Tuning an antibody Fv against a DUF4157 domain-containing protein from Ruegeria

The target is a DUF4157 domain-containing protein from unclassified Ruegeria.

Target sequence: MKTEEAEKIVKGLRNKKAKTKAIKDEIVGTKATKLDKKLTESLGGVLGADLSGVRIHTGGNAADLCKSLSAKAFTNGKDIYFAKSSDAKNNKLIAHELTHVVQQANGRMPKPMKGKVLVSK

The starting binder is an antibody Fv, with residues numbered sequentially along each chain.

Starting VH and VL: VH: QVQLQQSGSEMARPGASVKLPCKASGDTLFYGISHWVKQRHGHGPEWIGNIDLVLEITNYAEKFKNKVTLTVDRSSRTVYMHLSRLTSEDSAVYYCTRFVGTYYSDYWGQGTSLTVSS VL: DILMTQTPLSLPVSLGDQASISCRSSQNAKNIFGYNALEWYLQRPGQSPKLLIYKASNLYSGVPDRFSGSGSGTDFTLKISRVEAEDLGIYYCFQNLNTPSTFGGGTKLEIK

Modelled complex:
């Protein structure tokens, strides 16, 4: 993702806030991958954050939890969970979720409590 | 190379307001977080607040919430700190910074010396 | 607010000495990304603070390798293996975990 594209996506989210929602079950069985290095650099630059610790999750019960949350994805700290593997490779959706992770880390959004996750539309 | 340009000295009367600029040069992207720091003569630095240059999200220490407002003008690549209802307690050096997390780049202005006197 | 407590307040040295400065935070400095949001700065008279160490132990670009940082959680240490004249000044630890970010009280490194 080019830095100019990342900036445009992040600016579009400036006034949008995610909400904390309860999850029905523990998150189990997901596979985690590291954030792509080029994406880490471009989004981290734009967001003013070191994103190297971020993990992208698919599989396990992630799809079922997303369905119960009426969302394509949710976050818990540095971990982002996608319902579909194709969405986990979509740089625009990743940028959307990472903006909320950074907002949460900067204290703008509630930190997740046990049994709760951050959800955006 | 990013350089943060601040005015060297500012003077104001009690009760007035002042707008302290922090202009970035050599920075075509203008990303990251700008932190602001107050330092009275003979004292340690004190964190005032910050602003995210893209999201424009602000955070302030409680002590400064009713004193300070941070704004950004992307077209001039300038962050402004607005101080209101000035008193002699506001006389200090004010530093602006720029933090860019991915590269862990930390840039500091040379500071603006604000003097509030009758 | 997170209180940052530095010791000692003043550290007299001879050039070439080792120096060790302690910083304790009132809360665990580890953020949601799993690293310590703890920085060390040096301020010389009439200058802005200069970053030395970030994430508790990472040496900032251009800083001499005689500086090192260690610690995790609540207890942190800055060490200088061989003090040089340019190292004199006031050292501050700084947490950037939560709003408000806070500085320690400072440690003045000065010649005996």
């Amino acid at each position: 993702m080019k830095t100019e594209e990342a900036e445009k996506i992040v600016k579009g989210l400036r006034n949008k806030k995610a909400k904390t929602k309860a999850i029905k079950d523990e998150i189990v069985g997901t596979k985690a991958t590291k954030l792509d290095k080029k994406l880490t650099e471009s989004l981290g630059g734009v967001l003013g954050a070191d994103l190297s610790g971020v993990r992208i999750h698919t599989g396990g019960n992630a799809a079922d939890l997303c369905k119960s949350l009426s969302a394509k994805a949710f976050t818990n700290g540095k971990d982002i969970y996608f319902a579909k593997s194709s969405d986990a490779k979509n740089n625009k959706l990743i940028a959307h979720e990472l903006t909320h992770v950074v907002q949460q880390a900067n204290g703008r959004m509630p930190k997740p409590m046990k049994g709760k996750v951050l959800v955006s539309k | 190379q990013v350089q943060l340009q601040q005015s060297g000295s500012e003077m104001a009367r009690p009760g007035a307001s002042v707008k302290l600029p922090c202009k970035a040069s050599g920075d075509t992207l203008f990303y990251g977080i700008s932190h602001w720091v107050k330092q009275r003569h003979g004292h340690g630095p004190e964190w005032i607040g910050n602003i995210d240059l893209v999201l424009e999200i602000t955070n302030y220490a409680e002590k400064f919430k009713n004193k300070v407002t941070l704004t950004v003008d992307r077209s001039s690549r300038t962050v402004y700190m607005h101080l209101s209802r000035l008193t002699s307690e506001d006389s200090a050096v004010y530093y602006c910074t720029r933090f860019v997390g991915t590269y862990y780049s930390d840039y500091w202005g040379q500071g603006t010396s604000l003097t509030v006197s009758s | 607010d997170i209180l940052m407590t530095q010791t000692p307040l003043s550290l007299p040295v001879s050039l070439g000495d080792q120096a060790s400065i302690s910083c304790r935070s009132s809360q665990n400095a580890k953020n949601i990304f799993g690293y310590n949001a703890l920085e060390w700065y040096l301020q010389r008279p009439g200058q802005s603070p200069k970053l030395l160490i970030y994430k508790a132990s990472n040496l900032y670009s251009g800083v001499p390798d005689r500086f090192s940082g260690s610690g995790s959680g609540t207890d942190f240490t800055l060490k200088i293996s061989r003090v040089e004249a340019e190292d004199l000044g006031i050292y501050y630890c700084f947490q950037n975990l939560n709003t408000p970010s806070t500085f320690g009280g400072g440690t003045k490194l000065e010649i005996k």

Every structure and every outcome below is computed, and none has been checked by experiment.

Trial 1. Problem: Three swaps go in together: VH Y to S at position 31, VH G to D at position 32, and VL T to D at position 99. In the starting design, VH Y31 lies against the target's T3, G45 and V46. Its neighbor G32 grazes G45, V46 and G48, and VL T99 just reaches N106. Relative to the starting design, would this trio be expected to raise or lower binding? Solution: Lower it, most likely, and by a large margin. The model finds no dependable placement for the new side chains, so the starting design remains the working design. One plausible factor is size: serine is far smaller than tyrosine and can't fill the same space. The three swaps can't be separated, though.

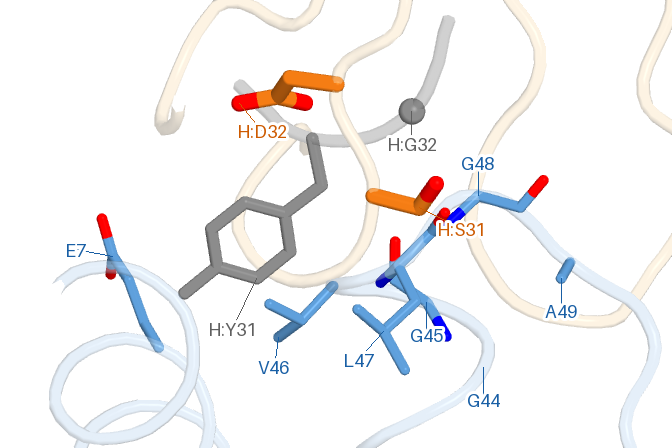
VH Y31S and G32D, laid onto the earlier design's pose, near the target's G45, V46 and G48, with old side chains gray, new ones orange and target residues blue. Throughout, dashed lines are the polar contacts of just the one model drawn; a bond that most other predictions lack is treated as absent in the text.

Trial 2. Problem: Two swaps this time: VH I to Q at position 33 and VL I to F at position 32. VH I33 sits against the target's G48, while VL I32 covers G77 and A105. Does the pair improve the predicted affinity for the target? Solution: Yes, predicted affinity improves, and both swaps are carried forward. VL F32 still covers G77 and A105 and now also meets V101 and P112. VH Q33 makes only light contact with L47, G48 and N106. The larger aromatic ring probably helps by covering more nonpolar surface, but the pair was tested as a unit, so the credit stays shared.

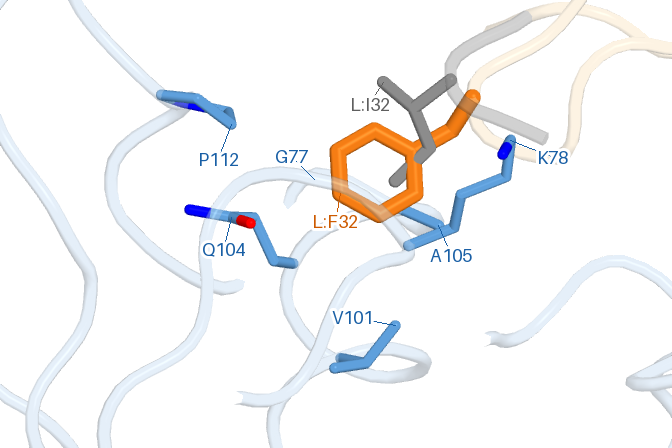
VL I32F beside the target's G77, V101, A105 and P112.

Trial 3. Problem: A single swap, VH L to Y at position 55. This leucine, in the second heavy-chain loop, rests on the target's V10 and R14. Is predicted binding diminished in the variant? Solution: Yes, and severely. The model loses its grip on where the tyrosine goes, and the working design is unchanged. Since nothing else was altered, the predicted loss belongs to this swap. Tyrosine is bulkier than leucine and carries a polar hydroxyl, so it may simply be a poor fit for a spot that leucine fills well.

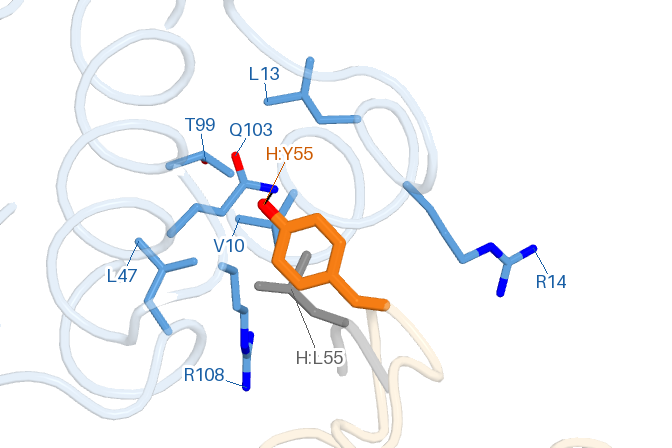
VH L55Y near the target's V10, R14 and L47.

Trial 4. Problem: Three swaps: VH G to Q at position 32, VH I to N at position 57, and VL Y to N at position 35. G32 lightly touches the target's G45, V46 and G48, I57 leans on Q103, and VL Y35 packs against D50. Should we expect binding to rise or fall against the working design? Solution: Fall, most likely, and a long way. None of the three new side chains gets a trustworthy position, and all are dropped. At positions 57 and 35, a small polar amide replaces a larger, greasier side chain, which may cost contact. How much each swap contributes is unknown.

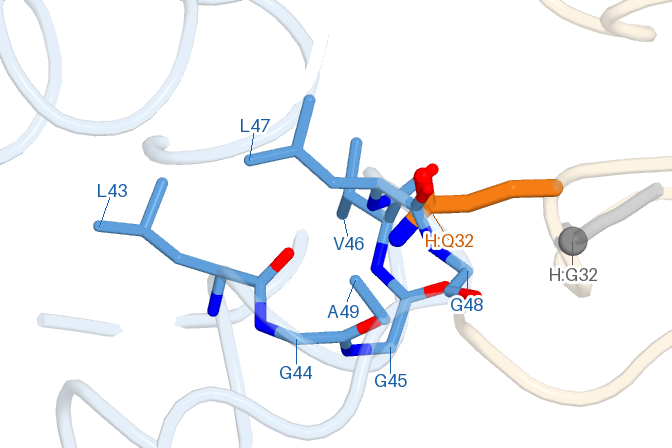
VH G32Q, laid onto the earlier design's pose, near the target's G45, V46 and G48.

Trial 5. Problem: One swap, VH Y to I at position 31. The tyrosine touches the target's T3, E7, G45 and V46, and also hydrogen-bonds to E7. Can isoleucine improve the predicted affinity without that bond? Solution: Yes, the prediction improves, and I31 joins the working design. It keeps its contact with E7, G45 and V46, while nearby VH L29 now reaches T3 and E4. There is a price elsewhere, as VL F33 gives up V101 and A105. The likely reason is that a compact nonpolar side chain suits the surface around V46, enough to outweigh the lost hydrogen bond.

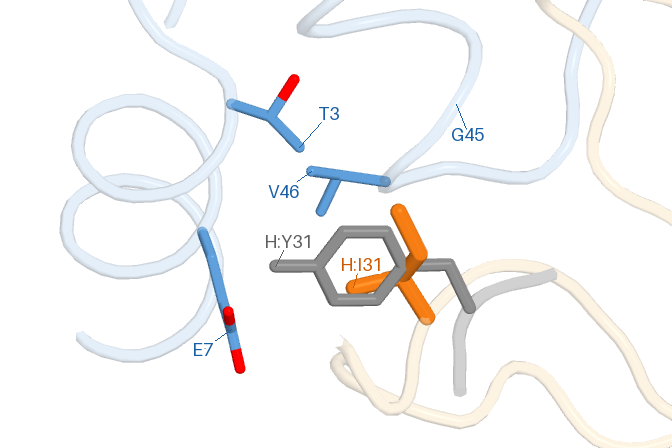
VH Y31I against the target's T3, E7, G45 and V46.

Trial 6. Problem: Two neighboring swaps: VH L to F at position 55 and VH I to V at position 57. L55 now covers the target's V10, L47, T99 and Q103, and I57 touches Q103 and N106. Is predicted binding weakened by the pair? Solution: Yes, heavily. Neither new side chain is placed with any certainty, and the working design stands. Phenylalanine is nonpolar like leucine, so greasiness alone doesn't seem to be enough here. Its ring may be too bulky, which would also fit the tyrosine result at this position, though valine's share can't be ruled out.

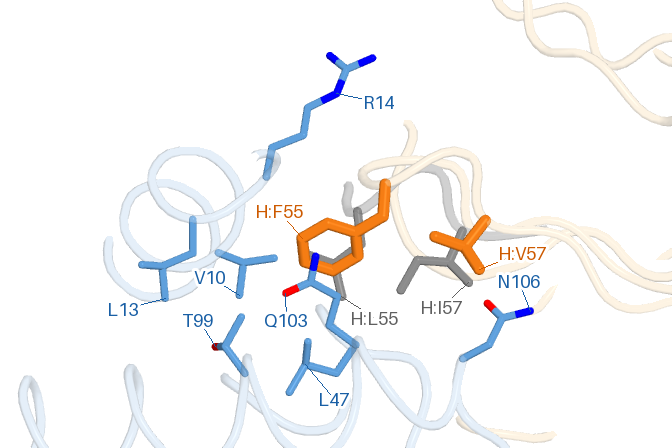
VH L55F and I57V near the target's V10, L47, T99, Q103 and N106.

Trial 7. Problem: Three swaps: VH G to D at position 101, VL F to M at position 32, and VL Y to D at position 35. G101 skims the target's G44, G45, G48 and A49. VL F32 covers G77, K78 and P112, and VL Y35 sits on D50. Would the trio be expected to strengthen or weaken binding? Solution: Weaken it, most likely, and drastically. The model can't place the new side chains reliably, and the working design keeps its old residues. An aspartate at VL 35 would bring negative charge toward the target's own D50, a likely source of repulsion, but the other two swaps may matter just as much.

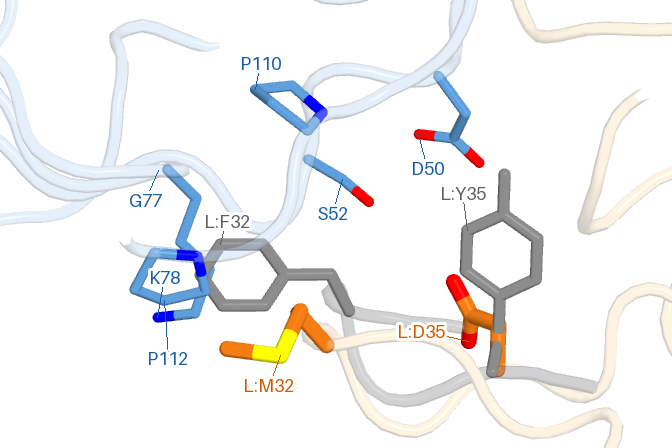
VL F32M and Y35D, laid onto the earlier design's pose, near the target's D50, G77, K78 and P112.

Trial 8. Problem: Three more: VH L to G at position 55, VL F to W at position 32, and VL Y to W at position 35. L55 covers the target's V10, L47, T99 and Q103, F32 covers G77, K78 and P112, and Y35 sits on D50. Does the set improve predicted affinity? Solution: No, predicted affinity drops, and the set is discarded. VL W35 still packs on D50, and VL W32 holds K78 and P112 but leaves G77. VH G55 merely grazes V10, R14 and Q103. Glycine has no side chain to cover the surface leucine occupied, which probably hurts, though the tryptophans aren't cleared of blame.

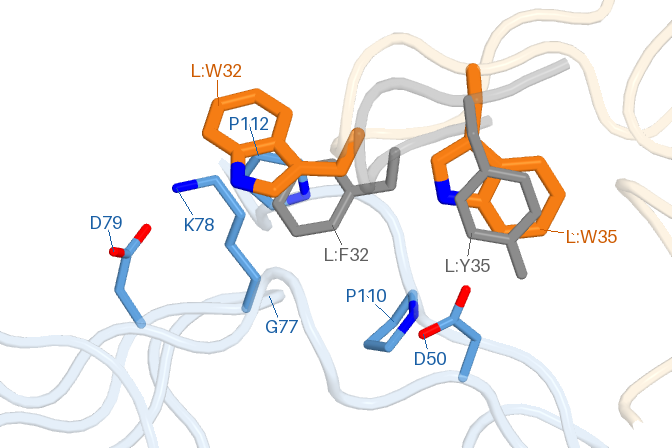
VL F32W and Y35W near the target's D50, G77, K78 and P112.

Trial 9. Problem: Two light-chain swaps: VL F to D at position 33 and VL T to Y at position 99. F33 spreads over the target's G53, V54, K78 and M109, while T99 hydrogen-bonds to R108. Is predicted binding diminished in this variant? Solution: Yes, diminished, so F33 and T99 stay. VL D33 forms a salt bridge with K78 but loses G53, V54 and M109. VL Y99 keeps the hydrogen bond to R108 and lies against it too. One salt bridge probably doesn't repay the nonpolar contact lost with the phenylalanine, although the two swaps weren't tested apart.

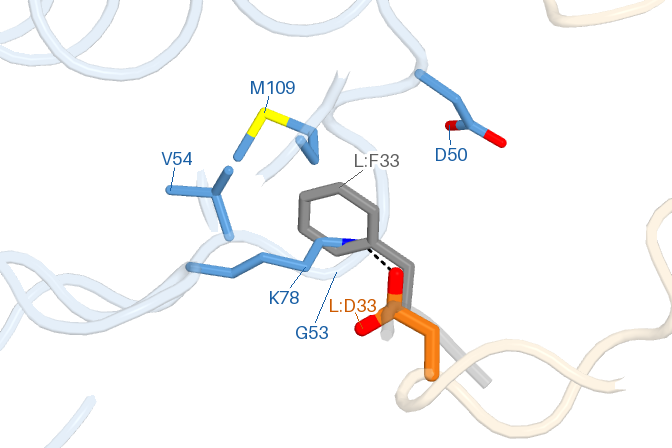
VL F33D near the target's G53, V54, K78 and M109.

Trial 10. Problem: Three swaps: VH D to N at position 52, VH T to S at position 102, and VL N to I at position 98. All three old residues are marginal: D52 brushes the target's V46 and L47, T102 brushes G44, and VL N98 brushes R108. Would binding be expected to rise or fall? Solution: Rise, most likely, and all three are carried forward. The clearest new contact is a hydrogen bond from the VH N52 side chain to the backbone of L47. VH S102 has no lasting contact, and VL I98 only skims R108 and K111. The new hydrogen bond may explain the gain, but no variant isolates it.

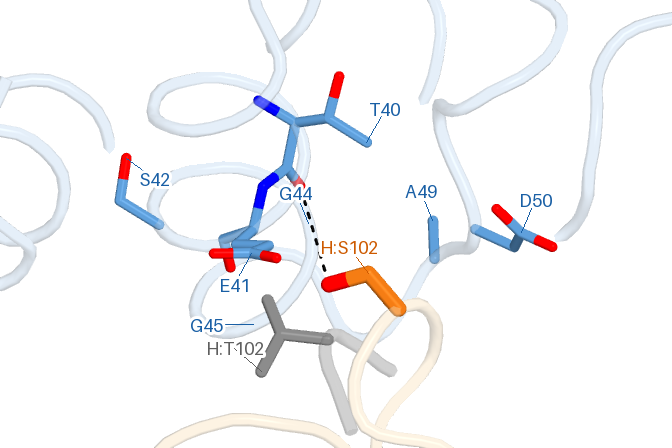
VH T102S near the target's T40, G44, G45 and D50.

Trial 11. Problem: Three heavy-chain swaps: L to I at position 29, G to Y at position 32, and S to D at position 102. L29 rests on the target's T3 and E4, G32 shares a backbone-to-backbone hydrogen bond with G45, and S102 touches nothing steadily. Does this improve the predicted affinity? Solution: No, it drops sharply, and the working design is kept. VH Y32 does gain contact with E7, G45 and V46, including a hydrogen bond to E7. But VH I31 loses G45 and V46, I29 loses its footing, and D102 ends up near the like-charged D50. The bulky tyrosine has probably crowded out its neighbor I31.

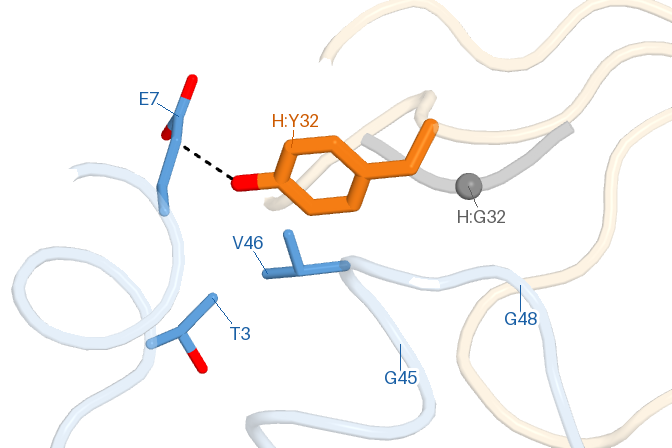
VH G32Y near the target's E7, G45 and V46.

Trial 12. Problem: Two swaps: VH G to L at position 101 and VL S to T at position 101. VH G101 has no steady contact, whereas VL S101 hydrogen-bonds to the target's R108. Is predicted binding diminished? Solution: Yes, it is, and both swaps are set aside. VH L101 now packs on A49 and D50, yet VL T101 scarcely meets R108, and the VH V54 backbone loses its hydrogen bond to R14. Those lost polar contacts may outweigh what the leucine adds, but the pair can't be untangled.

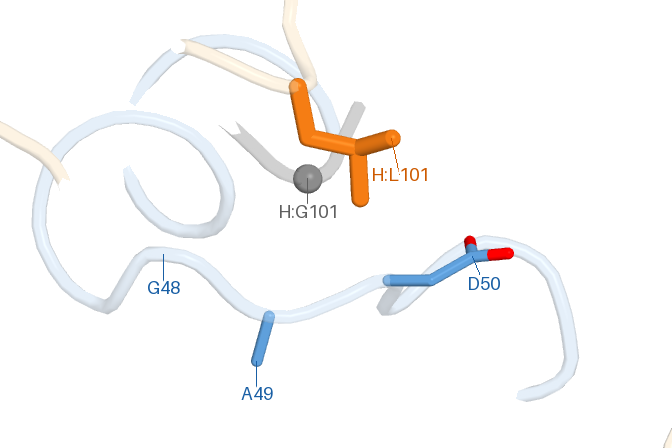
VH G101L near the target's A49 and D50.

Trial 13. Problem: One swap, VL P to T at position 100. The proline has no steady contact with the target. Would changing it be expected to raise binding, lower it or do nothing? Solution: Raise it, most likely, and T100 enters the working design. The threonine doesn't touch the target either. Elsewhere, VH I57 and the VH T58 backbone pick up R108, while the VH Q33 side chain loses hydrogen bonds to the backbones of G48 and G107. The swap earns the predicted gain, but these mixed contacts don't explain it.

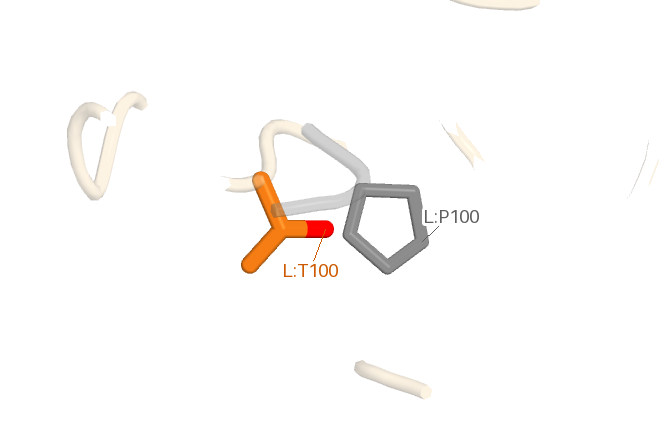
VL P100T, with no target residue close enough to be drawn.

Trial 14. Problem: Two swaps: VH T to Y at position 58 and VL T to N at position 99. T58 hydrogen-bonds to the target's R108 through its backbone, and VL T99 packs on N106. Does the pair improve predicted affinity? Solution: No, it holds about steady, and the working design stays as it was. VH Y58 keeps the backbone bond to R108, and VL N99 still packs on N106. With both main contacts preserved, a near-neutral result is unsurprising.

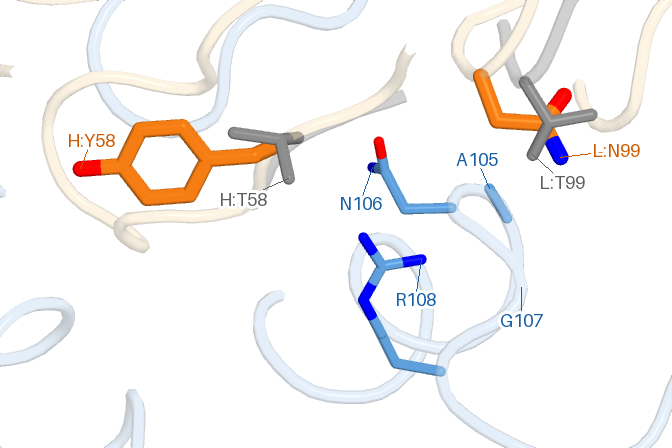
VH T58Y and VL T99N near the target's N106 and R108.

The best design overall is the one from trial 13, predicted to bind far better than the start. It carries VH Y31I, I33Q, D52N and T102S, with VL I32F, N98I and P100T.

Final VH and VL: VH: QVQLQQSGSEMARPGASVKLPCKASGDTLFIGQSHWVKQRHGHGPEWIGNINLVLEITNYAEKFKNKVTLTVDRSSRTVYMHLSRLTSEDSAVYYCTRFVGSYYSDYWGQGTSLTVSS VL: DILMTQTPLSLPVSLGDQASISCRSSQNAKNFFGYNALEWYLQRPGQSPKLLIYKASNLYSGVPDRFSGSGSGTDFTLKISRVEAEDLGIYYCFQNLITTSTFGGGTKLEIK

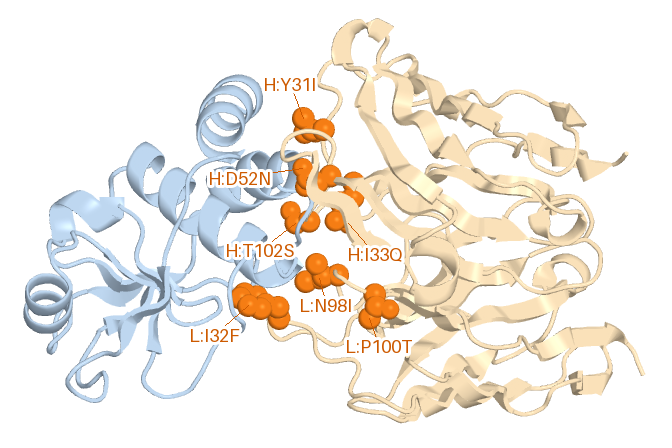
The whole final complex, with the target pale blue, the binder pale orange and the side chains that differ from the start shown as orange spheres.

What does this target want from a binder? The predictions favor a nonpolar core with charged contacts around it. On VH, position 31 does well with isoleucine against the target's G45 and V46. Position 55 wants leucine, over V10, R14 and L47: tyrosine alone fails badly, and phenylalanine and glycine appear only in losing sets. Glycine at 32 looks worth keeping, since D, Q and Y all sit in sets that lose heavily.

On VL, the predictions favor aromatics at 32, 33 and 35. F32 covers G77, V101, A105 and P112, F33 covers A49, L51 and V101, and Y35 rests on D50. Every replacement tried for these three aromatics came in a losing set, so the case is suggestive, not proven.

Around that core, VH E56 pairs with R14, VH R74 with E7, and VL K55 with D50. These salt bridges were never tested by a swap, but their charges match the target well. VH N52 adds a hydrogen bond to the backbone of L47.

What to avoid, on these predictions, is bulk at VH 55 and new acidic side chains facing D50. VH 58 and VL 99 look more forgiving, at least for the Y and N tried together. And VL T100 is a reminder that a swap can help the prediction without touching the target at all.